Student: The target is a DUF2845 domain-containing protein from Hyphomicrobiales: MLLAISAAWLGFKALRNLSRKQALTRRREELIGKYGQEVAEEILAGKVWQGMSEPQLLDSWGSPVEVGREVIRNKVKETWKYGQTGKNRFLNRVYLENGIVIGWKN

The starting nanobody, numbered sequentially, is: EVQLQASGGGLVQPGGSLRLSCAASGIFDDLLFASWYRQAPGKQREVVATIMGNGNTDYQDSVEGRFTISRDMAKNTVYLQMNSLKPEDTAVYFCNAFFQGGYPRLYWGQGTQVTVSS

Backbone model:
């Protein structure tokens, strides 16, 4: 009884872990196909850099918790906010101008 | 596909307690931060608690002292212990989490209903 339950449970965990690893491998290959290996590795490492595009930031950090947006002199400025700790408090901000990362604040 | 699922909700009387769990189905590196949110019908979503990778926590004023956010690193699970529940705590509770690795790094979960009524 205990051995059979334990073996089934271990088999279930192993199948779940394999499925997760396969998903991560597929994602890595997808990013390499989109951006090349160097950029893909930086995305997987969670890096943000000047010149990073919106699709790259979405592929790296995902959808932000909140986006501030304003248009000034035909430039679209956005602040992508992550790590909300209060109504107007966030741990991380990424600043974009016309869809391109120009800076960030931790 | 990786996603977060909040669970542990239910119906409780005022003054009762519930513990919510936010578990991820994907492979994770270290947790950088996680937050619990709630949204009542017709209300805006609001953050109620956040835990950071260093263990520091932050709480909405209305829940501080009653709610405790915590994590179990071995299970890759974030918890919200809710004590001294009030009718105004009634809402759908859901979570997000930001991990060092993965794809993408910020994950949002589906919610669990908490109802506090006499």
């Amino acid at each position: 009884m205990l051995l059979a339950i334990s073996a089934a449970w271990l088999g279930f965990k192993a199948l779940r872990n394999l499925s997760r690893k396969q998903a991560l491998t597929r994602r890595r290959e997808e990013l390499i196909g989109k951006y090349g290996q160097e950029v893909a590795e930086e995305i997987l490492a969670g890096k943000v850099w000047q010149g990073m595009s919106e699709p790259q930031l979405l592929d790296s950090w995902g959808s932000p918790v909140e986006v501030g947006r304003e248009v000034i002199r035909n430039k679209v400025k956005e602040t992508w906010k992550y790590g909300q700790t209060g109504k107007n408090r966030f741990l991380n901000r990424v600043y974009l101008e016309n869809g391109i990362v120009i800076g960030w604040k931790n | 596909e990786v996603q977060l699922q909040a669970s542990g909700g239910g119906l409780v009387q005022p003054g009762g307690s519930l513990r919510l769990s936010c578990a991820a189905s994907g492979i994770f590196d270290d947790l950088l931060f996680a937050s619990w949110y709630r949204q009542a019908p017709g209300k805006q979503r609001e953050v109620v608690a956040t835990i950071m990778g260093n263990g520091n926590t932050d709480y909405q004023d209305s829940v501080e002292g009653r709610f405790t956010i915590s994590r179990d690193m071995a299970k890759n699970t974030v918890y919200l212990q809710m004590n001294s529940l009030k009718p105004e705590d009634t809402a759908v509770y859901f979570c997000n989490a930001f991990f060092q690795g993965g794809y993408p790094r910020l994950y949002w979960g589906q919610g669990t209903q908490v109802t506090v009524s006499s």

Tutor: All structures and binding effects here are computed predictions, not laboratory measurements.

Student: What does Phe33→Gly + Asn96→Pro + Arg105→Tyr do to the binder?

Tutor: The modelled interface deteriorates sharply, leaving no reliable pose. Originally, Phe33 in CDR1 rests against target Tyr82, Gly83 and Leu91. In CDR3, Asn96 grazes target Val65, while Arg105 meets target Gly46 and Trp61 and hydrogen-bonds backbone to backbone with Ser60. No single edit can be blamed, and the start remains our reference for comparison.

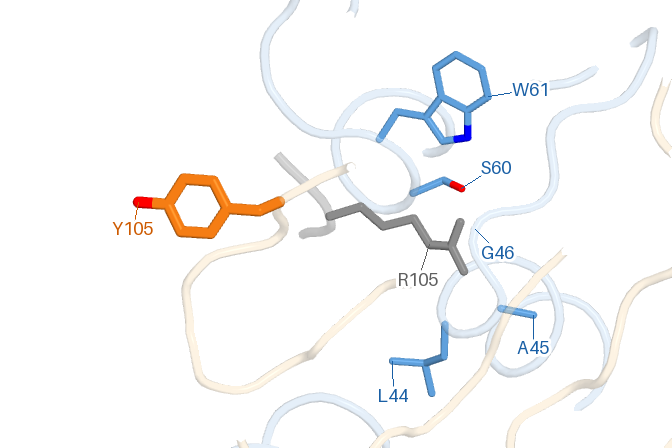
Arg105→Tyr near target Ser60 and Trp61, with the old side chain gray, the new orange and target residues blue. Each close-up shows one of several predicted models, with close polar atoms joined by dashes; the text goes by what most predictions agree on, which may be fewer bonds.

Student: What about Gly26→Ser + Phe98→Met + Tyr103→Pro + Leu106→Val?

Tutor: This design is predicted to bind much worse and cannot be placed with confidence. In the reference, CDR3 residues Phe98 and Leu106 engage target Trp61 and Tyr82, and Tyr103 lies against target Leu24 and Arg27. Replacing them together may remove packing and reshape the loop.

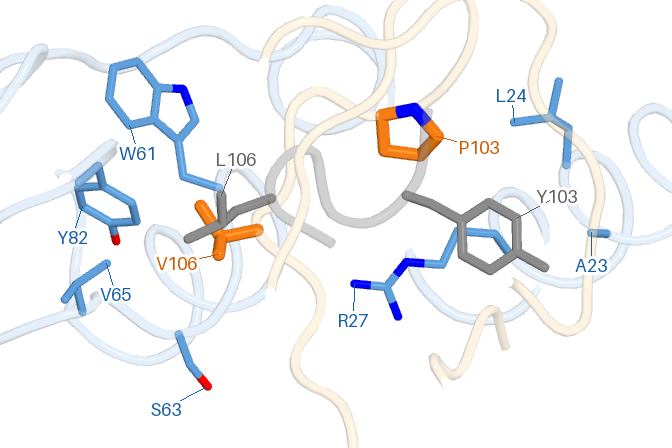
Leu106→Val and Tyr103→Pro with target Leu24, Arg27, Trp61 and Tyr82.

Student: And Pro104→Arg alone?

Tutor: It is predicted to be deleterious. This CDR3 position trades target Gly62 for Gly46, and neighbouring Arg105 loses its backbone bond to target Ser60. Proline's rigidity may help align that stretch.

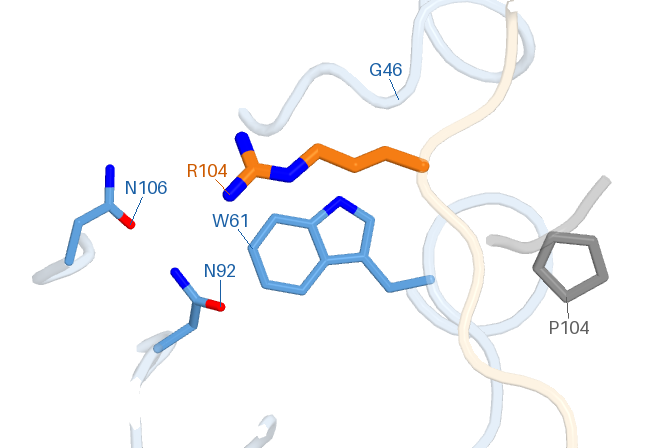
Pro104→Arg with target Gly46 and Trp61.

Student: How does Gln100→Met fare?

Tutor: The modelled interface improves, making this the reference. Neither residue at this CDR3 position touches the target consistently, so the contacts do not explain the gain.

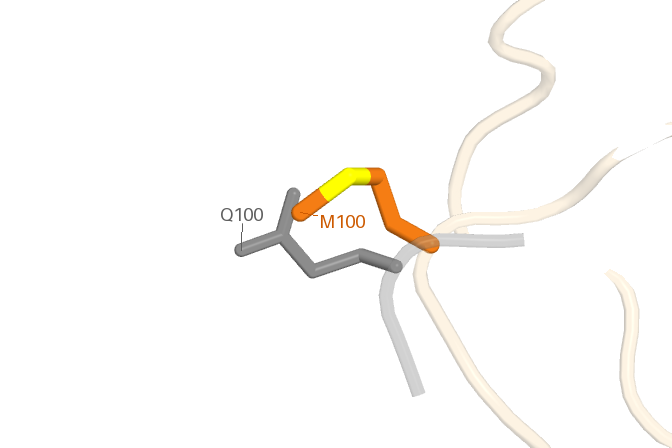
Gln100→Met, with no target residue near enough to draw.

Student: What happens with Phe33→Trp?

Tutor: The edit is predicted to be neutral and is not kept. The larger ring covers the same target Tyr82, Gly83 and Leu91, although binder Arg105 loses touch with target Gly46. Either aromatic seems to fit.

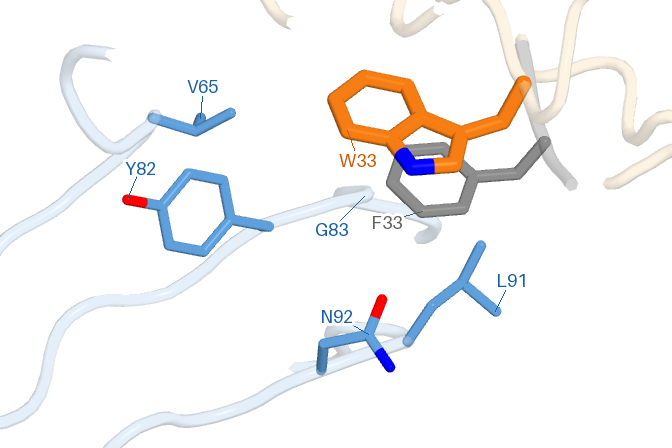
Phe33→Trp beside target Tyr82, Gly83 and Leu91.

Student: And Asp58→Asn + Pro104→Leu + Arg105→Glu?

Tutor: Predicted binding is far worse, with no dependable pose. The reference's Asp58 in CDR2 touches target Thr85, and its Arg105 hydrogen-bonds to the backbone of target Leu44. A glutamate side chain cannot donate such a bond, and losing proline may loosen CDR3, but the effects cannot be separated.

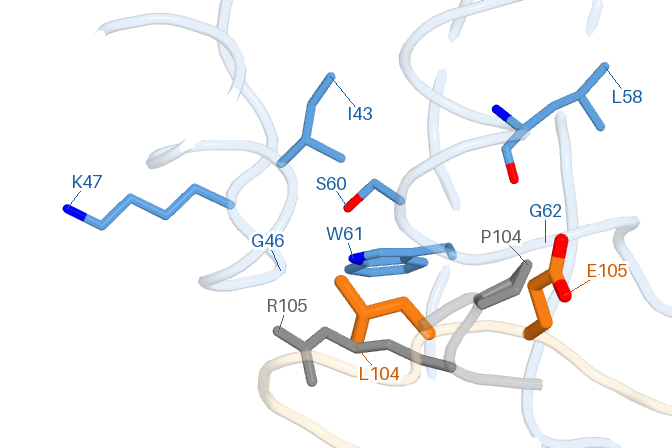
Arg105→Glu and Pro104→Leu with target Gly46, Ser60 and Trp61.

Student: What comes of Ile27→Leu + Phe33→Asp + Asp58→Ser + Arg105→Tyr?

Tutor: The combination is predicted to be strongly deleterious, and its placement is uncertain. It alters the binder's contacts with target Arg20 through Ile27, Thr85 through Asp58 and Trp61 through Arg105. Aspartate at 33 also seems a poor substitute for a ring against target Tyr82 and Leu91, since burying charge is costly.

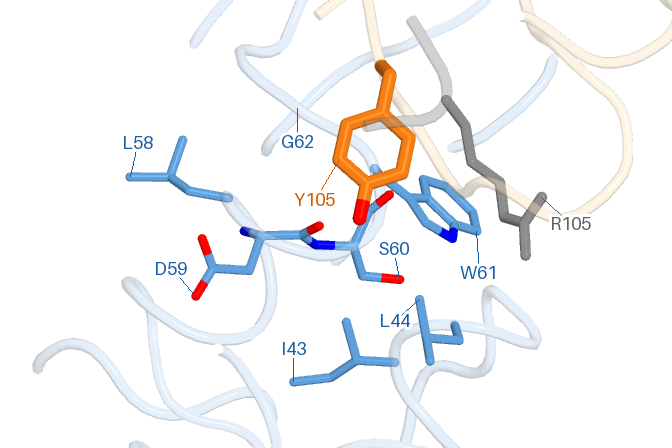
Arg105→Tyr with target Leu44, Ser60 and Trp61.

Student: How about Ser35→Asn + Thr50→Asn + Arg105→Asp?

Tutor: The modelled interface deteriorates severely, with no trustworthy pose. Binder Ser35 and Thr50 hydrogen-bond to the backbone of target Gln84 in the reference. Asparagine may not match the geometry of these small hydroxyl residues, though the shorter, oppositely charged side chain at 105 could also be responsible.

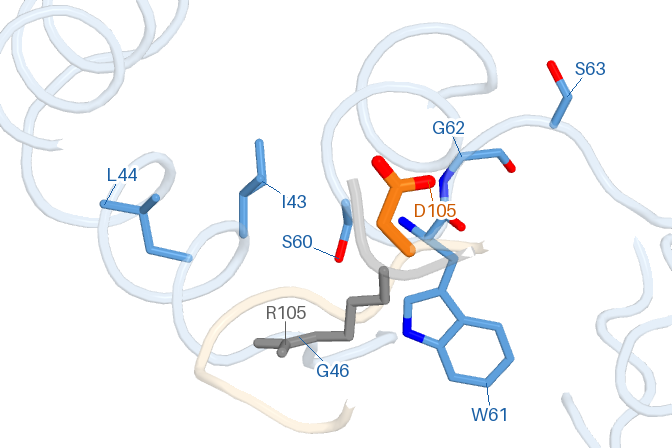
Arg105→Asp near target Leu44, Gly46 and Trp61.

Student: And Asn54→Asp + Asp58→Tyr + Phe98→Met + Leu106→Asn?

Tutor: This design is predicted to bind worse. Binder Met98 and Asn106 still engage target Trp61, and Asn106 adds a bond to target Ser63's backbone, but both lose target Tyr82. Bonds from binder Ser35 to target Gln84 and binder Arg105 to target Ser60 also disappear. Position 54 still lacks a stable contact and 58 keeps target Thr85, so reduced hydrophobic packing is a plausible cause.

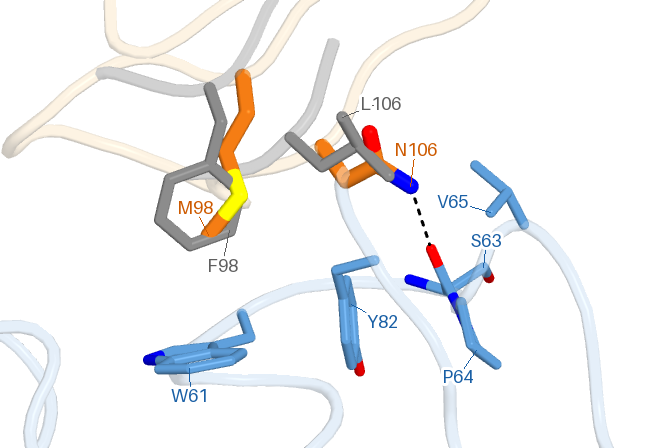
Leu106→Asn and Phe98→Met with target Trp61, Ser63 and Tyr82.

Student: What does Phe33→Trp + Met52→Gln + Asp58→Tyr give?

Tutor: It is predicted to bind better and becomes the reference. Trp33 keeps the same partners, while in CDR2, Gln52 stays against target Leu91 and Tyr58 against target Thr85. Larger rings may cover the surface more fully, even as CDR3 sheds some packing with target Gly46, Pro64 and Tyr82. Still, Trp33 was neutral alone, and the contacts do not reveal which edit helps.

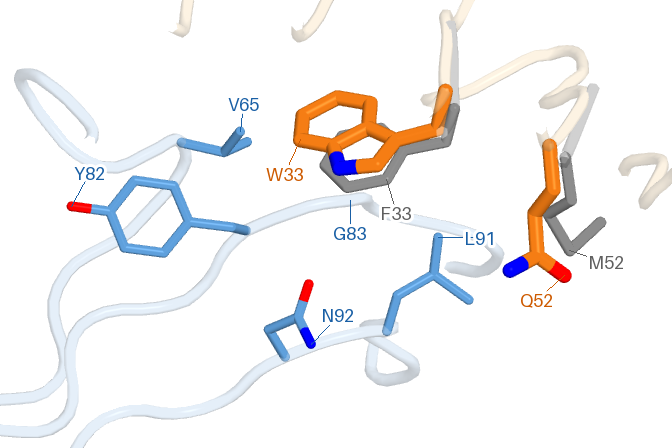
Phe33→Trp and Met52→Gln with target Tyr82, Gly83 and Leu91.

Student: What about Asp30→Asn + Gln52→Met + Met100→Gln + Gly102→Pro?

Tutor: Together they are predicted to be beneficial, giving a new reference with positions 52 and 100 restored. Where Gly102 only brushed target Ser60, Pro102 sits against target Leu24 and hydrogen-bonds through its backbone to target Arg27. Binder Phe98 regains target Tyr82, although binder Asp29 loses a salt bridge to target Arg20. Met52 keeps target Leu91, and positions 30 and 100 make no lasting contact. Proline may settle CDR3 against the helix, but its effect is not isolated.

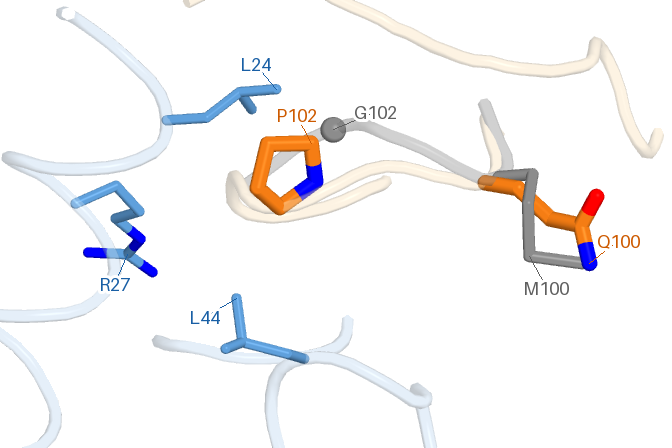
Gly102→Pro and Met100→Gln with target Leu24, Arg27 and Leu44.

Student: And Phe98→Thr + Pro102→Ala + Tyr103→Trp?

Tutor: The modelled interface deteriorates greatly. Thr98 loses target Trp61 and Tyr82, and Ala102 loses target Leu24 and Arg27. Trp103 reaches more of the target, including Leu24 and Leu44, but those additions apparently cannot make up for the losses.

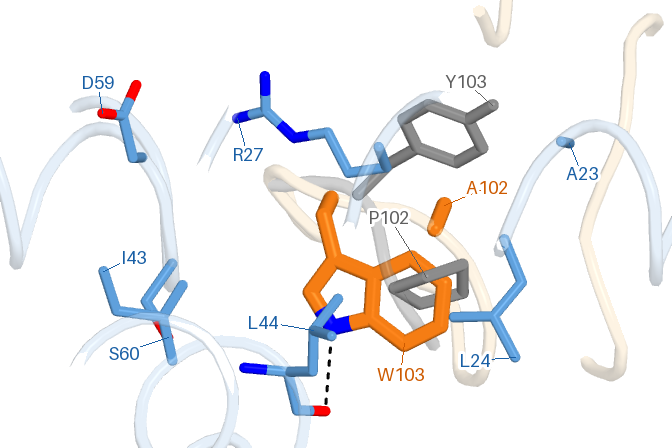
Tyr103→Trp and Pro102→Ala with target Leu24, Arg27 and Leu44.

Student: How does Met52→Leu + Pro102→Gly + Tyr103→Gly do?

Tutor: Predicted binding is worse. Leu52 only skims target Leu91, the glycines give up the hold on target Leu24 and Arg27, and binder Arg105 loses bonds to the backbones of target Ala45 and Trp61. Consecutive glycines may leave CDR3 too flexible.

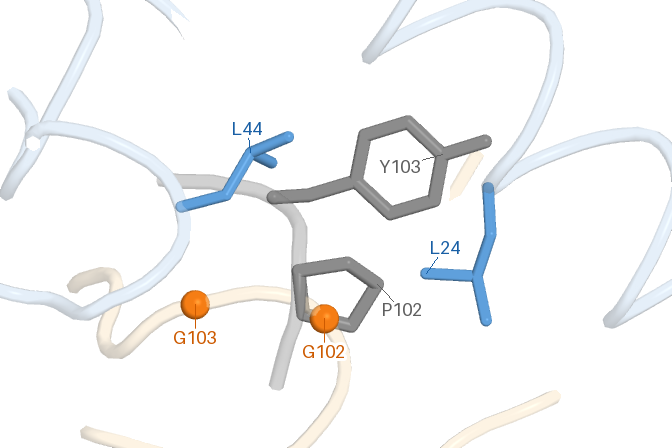
Tyr103→Gly and Pro102→Gly with target Leu24 and Leu44.

Student: What does Phe98→Ser do by itself?

Tutor: It is predicted to be highly deleterious. Small, polar serine loses the ring's contacts with target Trp61 and Tyr82. Binder Leu106 also leaves Tyr82, and framework Arg45 loses its bond to target Val65's backbone. This edit isolates Phe98's importance and suggests that its packing supports the surrounding interface.

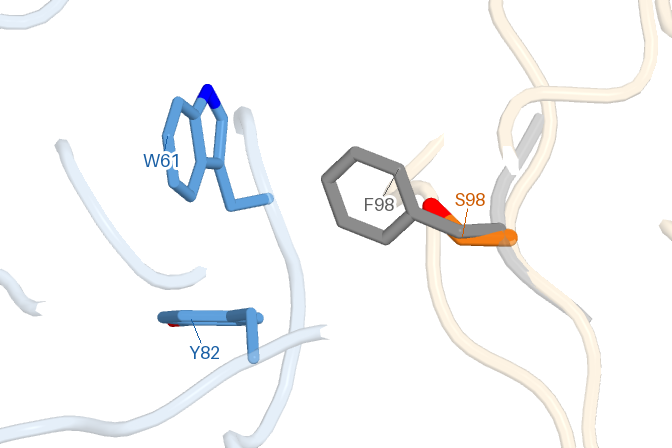
Phe98→Ser beside target Trp61 and Tyr82.

Student: And Tyr103→Gly by itself?

Tutor: The modelled interface is about as good as before, so the reference stays. Tyrosine's packing against target Arg27 gives way to a bond from the glycine backbone, while binder Pro102 switches from bonding with Arg27 to packing against it. The ring seems dispensable here, so the earlier loss with glycines probably involves position 52 or 102.

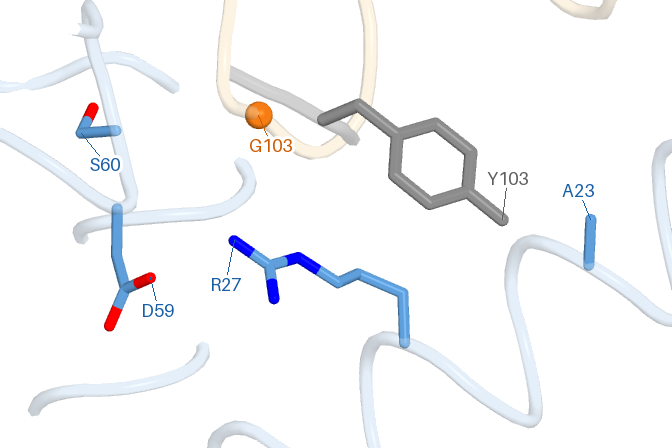
Tyr103→Gly with target Arg27, Asp59 and Ser60.

Student: What about Ile27→Leu + Phe28→Leu + Pro102→Ala + Arg105→Val?

Tutor: This design is predicted to bind far worse. Leu27 and Ala102 preserve their predecessors' contacts, and Leu28 loses only a glancing touch on target Arg20. Val105, however, loses target Ala45, Gly46, Ser60 and Trp61, and binder Leu106 loses its backbone bond to Trp61. That points toward position 105 without proving it.

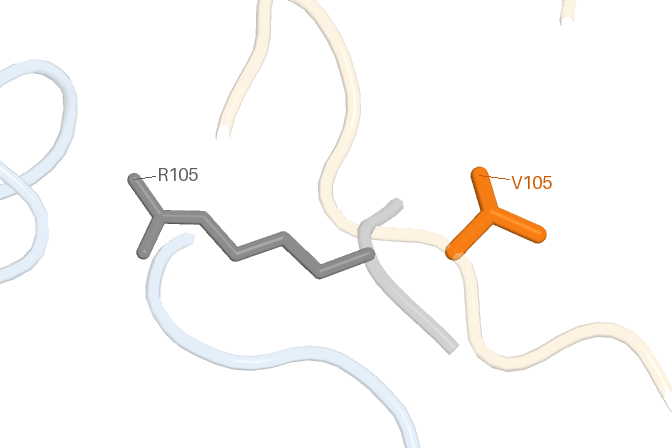
Arg105→Val, with no target residue near enough to draw.

Student: And Ile27→Asn + Phe28→Ile + Phe98→Ile + Gly101→Leu?

Tutor: The modelled interface deteriorates drastically, and no convincing pose emerges. In the reference, Ile27 and Phe28 lie by target Arg20, and Gly101 grazes target Leu44. Branched isoleucine at 98 may poorly replace a flat ring against target Trp61 and Tyr82, though any of these edits could contribute.

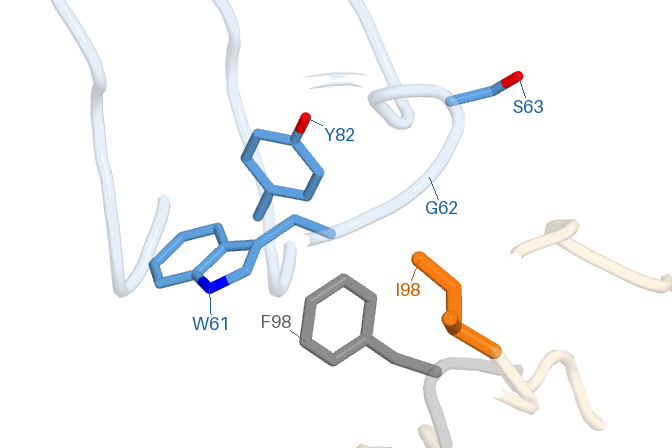
Phe98→Ile with target Trp61 and Tyr82.

Student: Which design is best overall?

Tutor: The one carrying Asp30→Asn + Phe33→Trp + Asp58→Tyr + Gly102→Pro, which has a confidently modelled interface and is predicted to bind far better than the start: EVQLQASGGGLVQPGGSLRLSCAASGIFDNLLWASWYRQAPGKQREVVATIMGNGNTYYQDSVEGRFTISRDMAKNTVYLQMNSLKPEDTAVYFCNAFFQGPYPRLYWGQGTQVTVSS

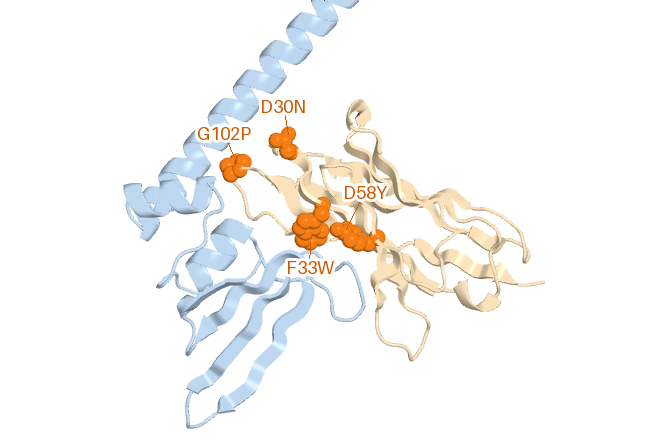
The final complex, with the target pale blue, the binder pale orange and side chains differing from the start as orange spheres.

Student: So what does this target want from a binder?

Tutor: The predictions most clearly favor phenylalanine at binder position 98, against target Trp61 and Tyr82. Nearby, they favor rigid Pro104, followed by Arg105 and hydrophobic Leu106, whose backbones pair with target Ser60 and Trp61. Every design replacing Arg105 fares far worse, though none changes it alone.

They also favor an aromatic at 33 against target Tyr82 and Leu91. Tyr58 by target Thr85 and Pro102 by target Leu24 belong to beneficial combinations, while the best design retains hydrogen bonds from binder Tyr37 and Thr50 to target Gln84. Position 103 can do without its ring. The predictions argue against small polar residues at 98, acidic or short ones at 105, and combinations that strip CDR3 of its prolines.